Designing an antibody Fv against a bacterial core-binding (CB) domain-containing protein

Target, whose residues are written without a prefix: MKRFESFLAPLMEEFLTYRESQGYVLKNYKAKLQRFDDYLVENGKDSGLLDSAFFLEMRTNLKMEPVSVNITLSAVRNFFQFLVRRGYYQSNPFEMFHQ

Starting Fv, with heavy (H:) and light (L:) chains each numbered sequentially: VH: EVQLQQSGAELVKPGASVKLSCKASGYDFTKSIMYWVKQRPGQGPEWIGEINPSNDKTKFNEKFKSKATLTVDKSSSTAYIQLSSLTSEDSAVYYCSSPDLNNNFPSIFAYWGQGTTLTVSS VL: DVVMTQTPKFLLVSAGDRVTITCKASQSVFAKLAWYQQKPGQSPKLLIYYVNIRHTGVPDRFTGSGYGTDFTFTISAVQAEDLAVYFCQQQDSDPFTFGGGTKLEIK

Structure prediction before any mutation:
């Protein structure tokens, strides 16, 4: 299994550990987060601001089917909601997106 | 840019009290916690406590609760620490510190004052 | 109180060496762990928080890793300006506690 390698890797592992402890099946979530982790590494993101503008740009730059993009963004949204609840992040960057 | 400017060095006698200041600029003083830290020579820092300038609410490391009093003056964007019943154990450098809230991953001890050296000598 | 045990207490290295400092917490602090640099006569400077997030302007030779109780700080190729004392700090529970420090000297 490929490991998370971005600056968010410890937080992604904490999130997946939490979901597993609550009885969730991890395989699809891990795959979606892995795509996000790969994007961060490929674009040289090793710190800095991850705001709504960043995620709008990421949505455009993901080279996959629109349904797959939406599923990936949904997993990332849930991850950031978890980071807000645990006090790592100020506010969910997806709160300002229109559906 | 965020700046924390602390008052100058103090030389005081045992049993006295002293009040040290930390003037903040470059951010909204009422929007973030001010932290206070003590560091003796050759030792790691110790968190003394914190004050929320918006409501004057404080939290303390229990070790310092009877030693330190934290206050703010919102009109001058200045935080204060008063240290009472001074002994040689209070000789240290005292720092103020504030978080970086301009990042979506907020850090809590991001900006530090230059420190104030307190010497308690008979 | 969460006790932060930092090792080693002292390192003497050559420029270009890789430096590794470890920090062990007496209970899990999750990912709420920071690293600071304090140069002689200066205040602490935040380098890394949440285990491996670099603060703005920190060079990429400074990295962190770990989770829970065991944490590692690495300087990949030490430079002369890295002469300092380095501290870890847990930010999970009050009181926020620091390690005892690691003094890094360059021969």
């Amino acid at each position: 299994m490929k490991r998370f390698e971005s600056f968010l890797a410890p937080l992604m592992e904490e999130f997946l550990t939490y979901r597993e402890s609550q009885g969730y099946v991890l395989k699809n979530y891990k795959a979606k987060l892995q795509r996000f982790d790969d994007y961060l590494v490929e674009n040289g993101k090793d710190s800095g601001l991850l705001d709504s503008a960043f995620f709008l740009e990421m949505r455009t730059n993901l080279k996959m089917e629109p349904v797959s993009v939406n599923i990936t963004l949904s997993a990332v949204r849930n991850f950031f909601q978890f980071l807000v609840r645990r006090g790592y992040y100020q506010s969910n960057p997806f709160e300002m997106f229109h559906q | 840019e965020v700046q924390l400017q602390q008052s100058g060095a103090e030389l005081v006698k045992p049993g006295a009290s002293v009040k040290l200041s930390c003037k903040a600029s470059g951010y909204d003083f009422t929007k973030s916690i001010m932290y206070w830290v003590k560091q003796r020579p050759g030792q790691g820092p110790e968190w003394i406590g914190e004050i929320n300038p918006s409501n004057d609410k404080t939290k303390f490391n229990e070790k310092f609760k009877s030693k330190a009093t934290l206050t703010v003056d919102k009109s001058s964007s200045t935080a204060y620490i008063q240290l009472s019943s001074l002994t040689s154990e209070d000789s240290a450098v005292y720092y103020c510190s504030s978080p970086d809230l301009n990042n979506n991953f907020p850090s809590i001890f991001a900006y530090w004052g230059q420190g104030t050296t307190l010497t308690v000598s008979s | 109180d969460v006790v932060m045990t930092q090792t080693p207490k002292f390192l003497l290295v050559s420029a270009g060496d890789r430096v590794t400092i470890t920090c062990k917490a007496s209970q899990s602090v999750f990912a709420k762990l920071a690293w600071y640099q304090q140069k002689p006569g200066q205040s602490p400077k935040l380098l890394i928080y949440y285990v491996n997030i670099r603060h703005t302007g920190v060079p990429d030779r400074f990295t962190g890793s770990g989770y829970g109780t065991d944490f590692t700080f690495t300087i990949s190729a030490v430079q002369a300006e890295d002469l300092a004392v380095y501290f870890c700090q847990q930010q999970d529970s009050d009181p926020f506690t620091f390690g005892g420090g690691t003094k890094l000297e360059i021969k």

All structures and outcomes here are computed, so each verdict reflects a predicted interface and not a measured affinity.

The first variant, H:L101Q + L:Y50D + L:I53L, gives a large predicted loss. In the starting design, L:Y50 in CDR-L2 packs against Y88 and hydrogen-bonds to the G87 backbone, L:I53 touches F7, and the H:L101 backbone bonds to Q90. The variant has no reliable pose. A charged aspartate may be a poor partner for the Y88 ring, though any of the replacements could contribute.

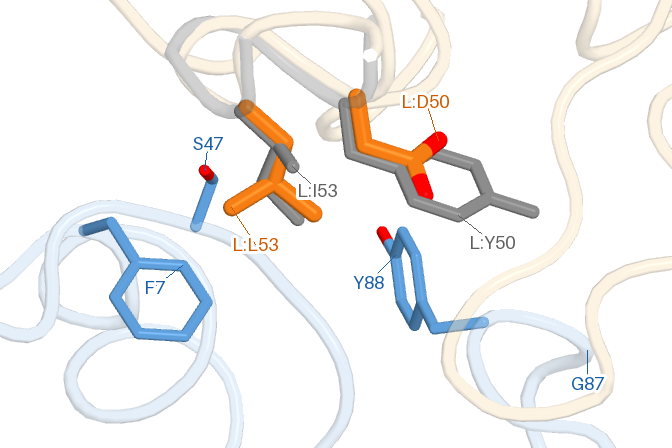
L:Y50D and L:I53L are overlaid on the earlier pose near F7, G87 and Y88, with old side chains gray, new ones orange and target residues blue. Each close-up shows one of several predicted models, with close polar atoms joined by dashes; the text counts only contacts that most of the models share.

With L:A31Y + L:Y50I, predicted affinity is lower than for the starting design. L:A31 in CDR-L1 normally rests against Y88 and bonds to it through its backbone. Both replacements thus alter the surroundings of one target tyrosine, but the model is too uncertain to separate their effects.

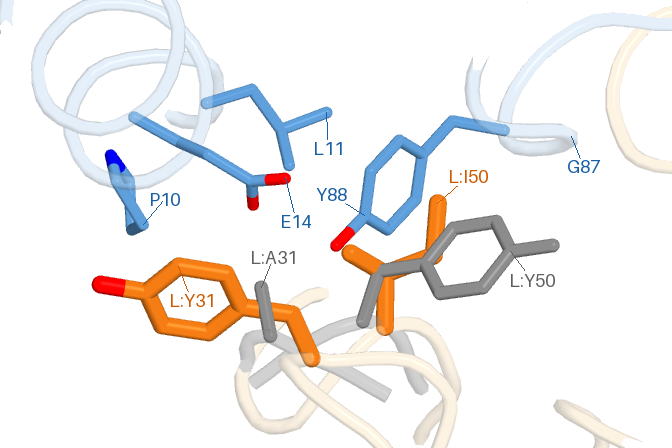
L:A31Y and L:Y50I are shown with P10, L11, E14, G87 and Y88.

H:P106F + L:A31P is expected to hurt badly. H:P106 in CDR-H3 originally lies against Y89 and Q90, and the new contacts cannot be trusted. Proline has no backbone NH and restricts loop shape, which might disturb the bond between L:31 and Y88.

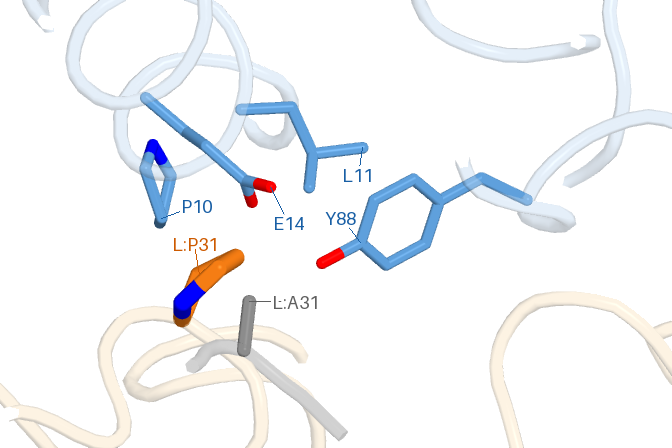
L:A31P is shown with P10, L11, E14 and Y88.

Predicted affinity decreases sharply with H:F105M + L:F30S + L:Y50E. The replacements remove three rings: H:F105 from a hydrophobic patch of F7, L8, L50, L83 and Y89, L:F30 from beside E14, and L:Y50 from Y88. No convincing pose emerges, plausibly because so much packing surface goes at once.

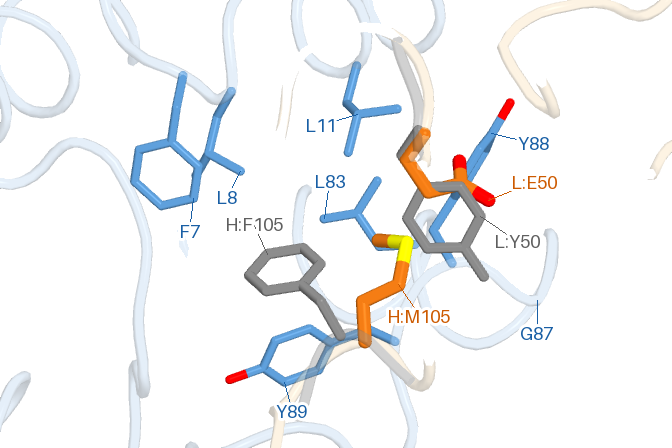
H:F105M and L:Y50E are overlaid on the earlier pose near F7, L8, L83, Y88 and Y89.

For H:N104L + L:A31L + L:N52K, the predicted effect is strongly negative. H:N104 hydrogen-bonds to Y89 and to the backbones of L50 and Q90, while L:N52 touches F7 and P10. The variant enlarges both, along with the alanine beside Y88. Crowding is possible, but there is no dependable pose to confirm it.

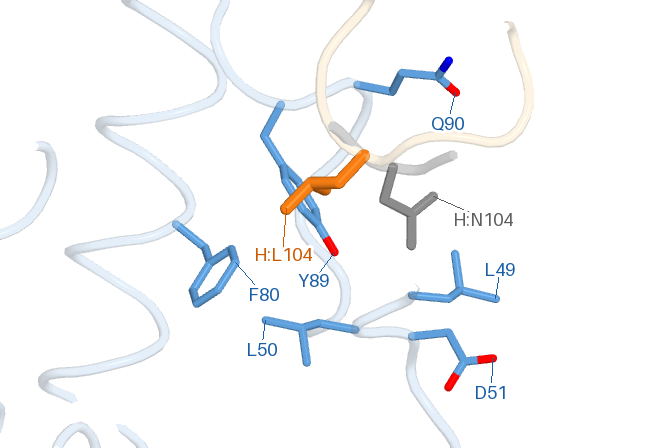
H:N104L is overlaid on the earlier pose near L50, Y89 and Q90.

H:F105M + L:A31V + L:Y50L brings a large predicted loss. The new side chains are all hydrophobic, yet the model cannot place the Fv with confidence. This suggests that the patch around L8 and the surface of Y88 need a matching shape as well as nonpolar chemistry.

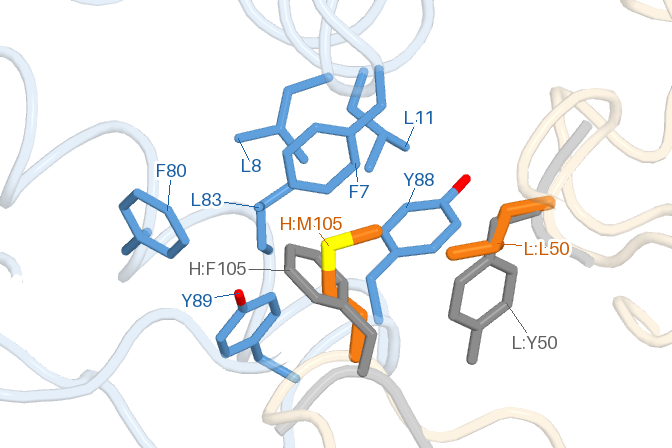
H:F105M and L:Y50L are shown with F7, L8, L11, L83, Y88 and Y89.

Predicted affinity is much lower for L:K32M + L:I53Q, and its binding mode is unresolved. L:K32 lies along Y88 and hydrogen-bonds to the R86 backbone. Methionine keeps the length but lacks the donor group, while glutamine puts a polar amide where isoleucine meets F7. Either could be costly.

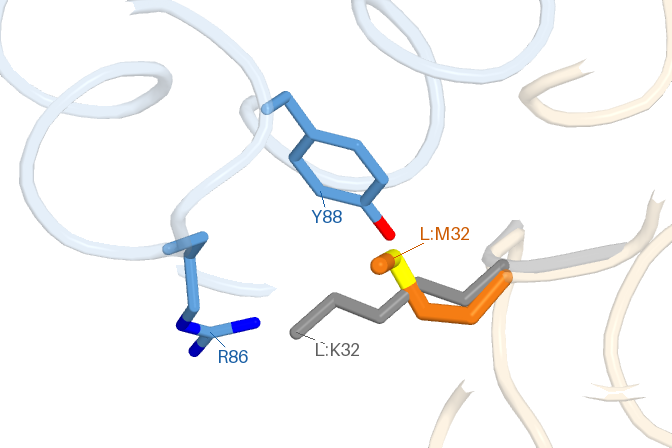
L:K32M is overlaid on the earlier pose beside R86 and Y88.

H:F105W + L:R54K leaves predicted affinity about unchanged. Tryptophan stays in the hydrophobic patch, giving up L50 but reaching L11 and Y88 and bonding to the G48 backbone. Lysine does not maintain the salt bridge from L:R54 to D46, and H:N104 loses its bond to L50. Gains and losses may cancel, and the starting design remains the best design so far.

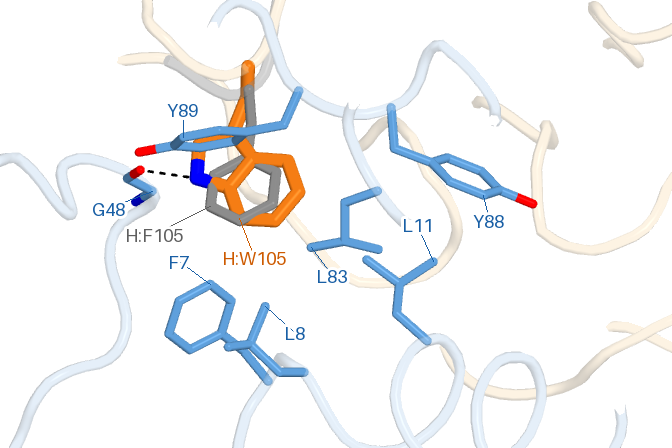
H:F105W is shown among F7, L8, L11, G48, L83, Y88 and Y89.

H:N102L + H:F105M + L:A31I is expected to hurt severely. H:N102 has no steady target contact to lose, so suspicion falls on removing the H:F105 ring and adding a branched side chain beside Y88. Without a trustworthy pose, an effect on CDR-H3 shape is also possible.

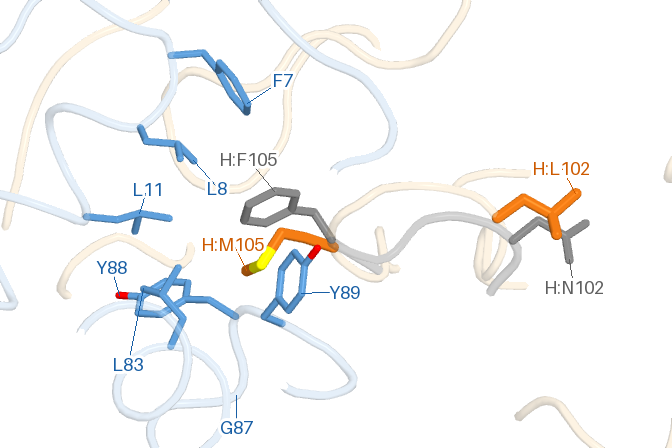
H:F105M and H:N102L are overlaid on the earlier pose near F7, L8, L83 and Y89.

With H:F105Y + H:P106M + L:I53Y, the predicted effect is negative. The replacements bring a hydroxyl to the hydrophobic patch, remove the proline against Y89 and Q90, and put a bulky ring beside F7. The pose is uncertain, so contacts cannot say which matters.

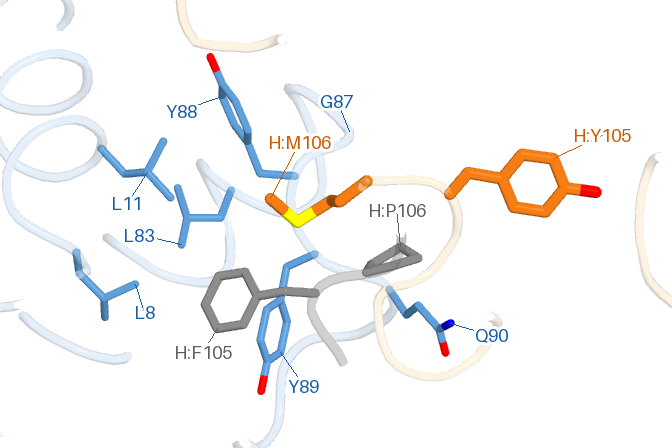
H:F105Y and H:P106M are overlaid on the earlier pose near L8, L83, Y89 and Q90.

H:N103Y + H:P106Q yields a predicted gain. H:Y103 packs against L49, where the asparagine made a backbone bond to Q90. H:Q106 keeps the proline's contacts with Y89 and Q90, adds packing on Y88, and forms a backbone-to-backbone hydrogen bond with it. Replacing proline frees an NH, which may help CDR-H3 pair with this target loop, although neither replacement is tested alone. Both carry forward in the best design so far.

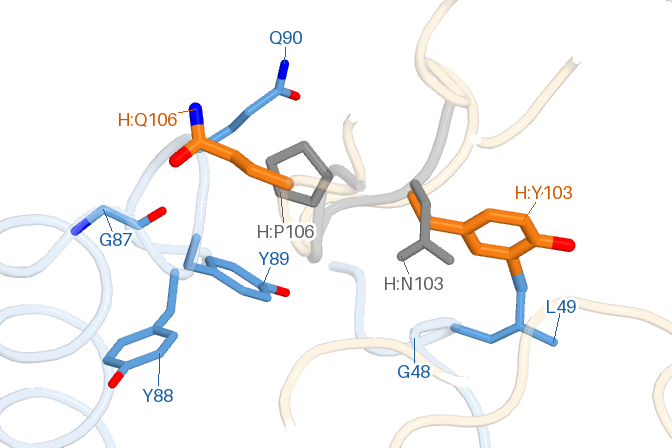
H:P106Q and H:N103Y are shown with G48, L49, Y88, Y89 and Q90.

On that background, predicted affinity increases with H:N104G + L:Y50I. Glycine gives up the asparagine's contacts with Y89 but keeps the backbone bond to Q90. Isoleucine loses the bond to G87 and packs against both Y88 and L11. Nearby, H:F105 picks up contact with F7 and L:N52 bonds to the F7 backbone, while L:V51 leaves P10. The loops may be settling into a better fit. L:Y50I also appeared in a losing variant with L:A31Y, so its company seems to matter. This becomes the best design so far.

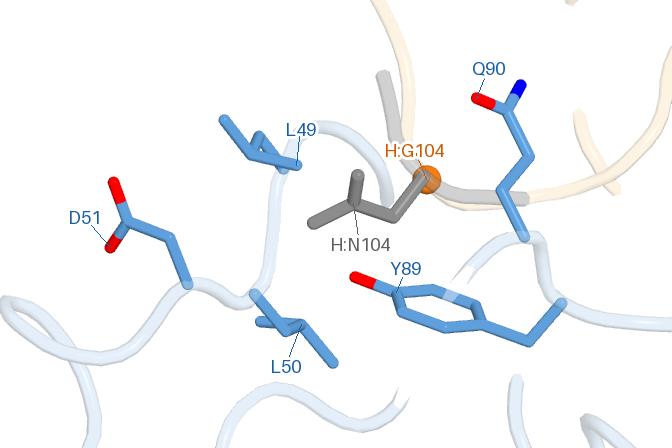
H:N104G is shown with L49, L50, D51, Y89 and Q90.

H:Y103H + L:F30Y + L:K32F produces a large predicted loss and no credible pose. In the best design so far, H:Y103 touches G48 and bonds to Q90 through its backbone, and L:F30 packs on E14. Like methionine earlier, phenylalanine at L:32 cannot supply the lysine's bond to R86, a possible shared cause.

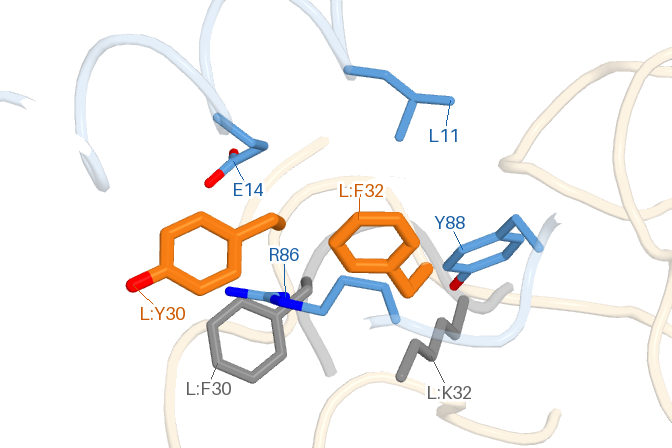
L:K32F and L:F30Y are shown with L11, E14, R86 and Y88.

L:V51I + L:Q91S + L:D94N is expected to help. The slightly longer isoleucine restores contact with P10 on the target helix, though H:Q106 stops packing on Y89. The two CDR-L3 positions make no steady target contact before or after. The P10 contact is the most visible explanation, but indirect effects cannot be excluded. All three replacements join the best design so far.

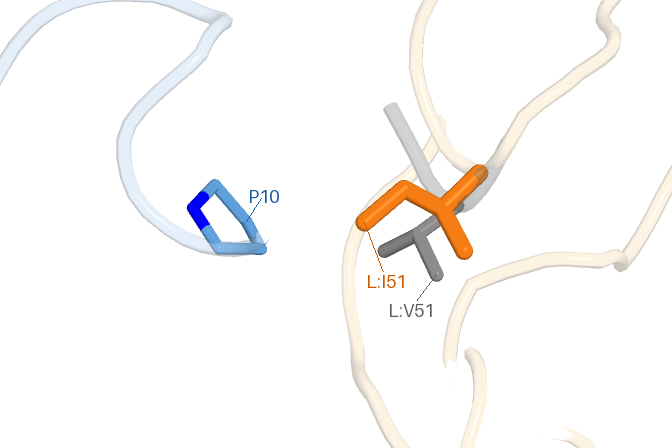
L:V51I is shown beside P10.

Predicted affinity decreases with H:Q106V + L:A31F. Valine keeps the backbone bond to Y88 and packs along G87 through Q90. Phenylalanine retains the alanine's hold on Y88 and reaches P10, L11 and E14. Elsewhere, H:F105 gains a backbone bond to Q90 but loses L50, L:F30 leaves E14, and L:N52 loses its bond to F7. The added packing may come at the price of displacing neighbors.

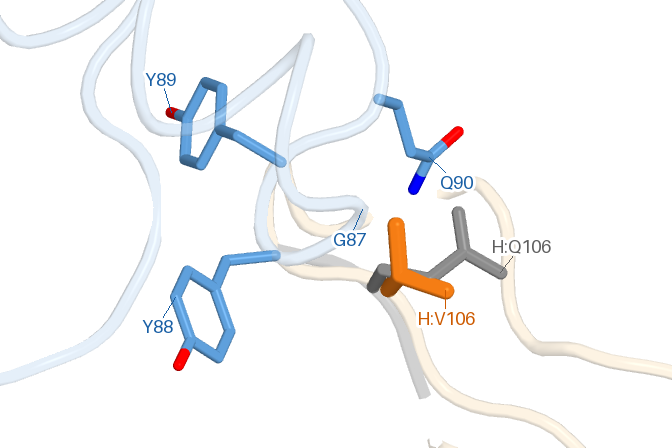
H:Q106V is shown with G87, Y88, Y89 and Q90.

For H:G104Y + L:F30M + L:I50D, predicted affinity is far lower, with no secure pose. A large ring replaces the glycine that pairs with Q90, methionine replaces the ring on E14, and a charge replaces the isoleucine against L11 and Y88. The result echoes the earlier losses with leucine at H:104 and acids at L:50.

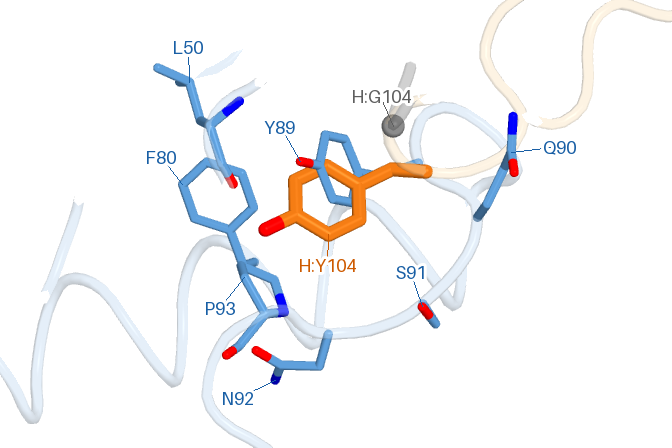
H:G104Y is overlaid on the earlier pose near L50, F80, Y89 and Q90.

The best design overall carries H:N103Y + H:N104G + H:P106Q + L:Y50I + L:V51I + L:Q91S + L:D94N. Its modelled interface is confident, and its predicted affinity is far higher than at the start.

Final sequence: VH: EVQLQQSGAELVKPGASVKLSCKASGYDFTKSIMYWVKQRPGQGPEWIGEINPSNDKTKFNEKFKSKATLTVDKSSSTAYIQLSSLTSEDSAVYYCSSPDLNYGFQSIFAYWGQGTTLTVSS VL: DVVMTQTPKFLLVSAGDRVTITCKASQSVFAKLAWYQQKPGQSPKLLIYIINIRHTGVPDRFTGSGYGTDFTFTISAVQAEDLAVYFCQQSDSNPFTFGGGTKLEIK

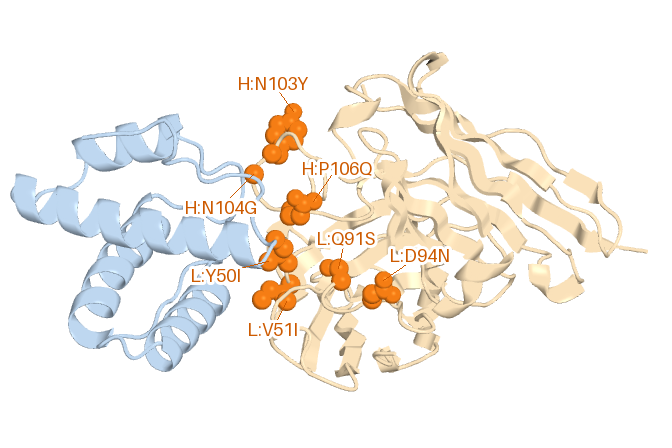
The final complex shows the target in pale blue, the binder in pale orange and the changed side chains as orange spheres.

The predictions favor a binder that grips the target loop from Y88 to Q90 with backbone hydrogen bonds and covers the adjacent hydrophobic surface. In CDR-H3, that means glycine at H:104 and glutamine at H:106, pairing with Q90 and Y88. Between them, H:105 suits a nonpolar aromatic against F7, L8, L50 and Y89: phenylalanine, or perhaps tryptophan. Tyrosine at H:103 belongs to a favorable pair, though its own contacts vary.

On the light chain, the predictions favor alanine at L:31 against Y88, lysine at L:32 reaching the R86 backbone, and isoleucines at L:50, L:51 and L:53 covering L11, Y88, P10 and F7. The best design also keeps L:N52 bonded to F7, L:R54 paired with D46, and L:F30 and the framework residue L:Y67 against E14.

The predictions disfavor acids at L:50, larger residues at L:31, bulk at H:104, methionine at H:105 and loss of the L:32 lysine. Each was tried only alongside other replacements, so these are recurring patterns and not isolated effects.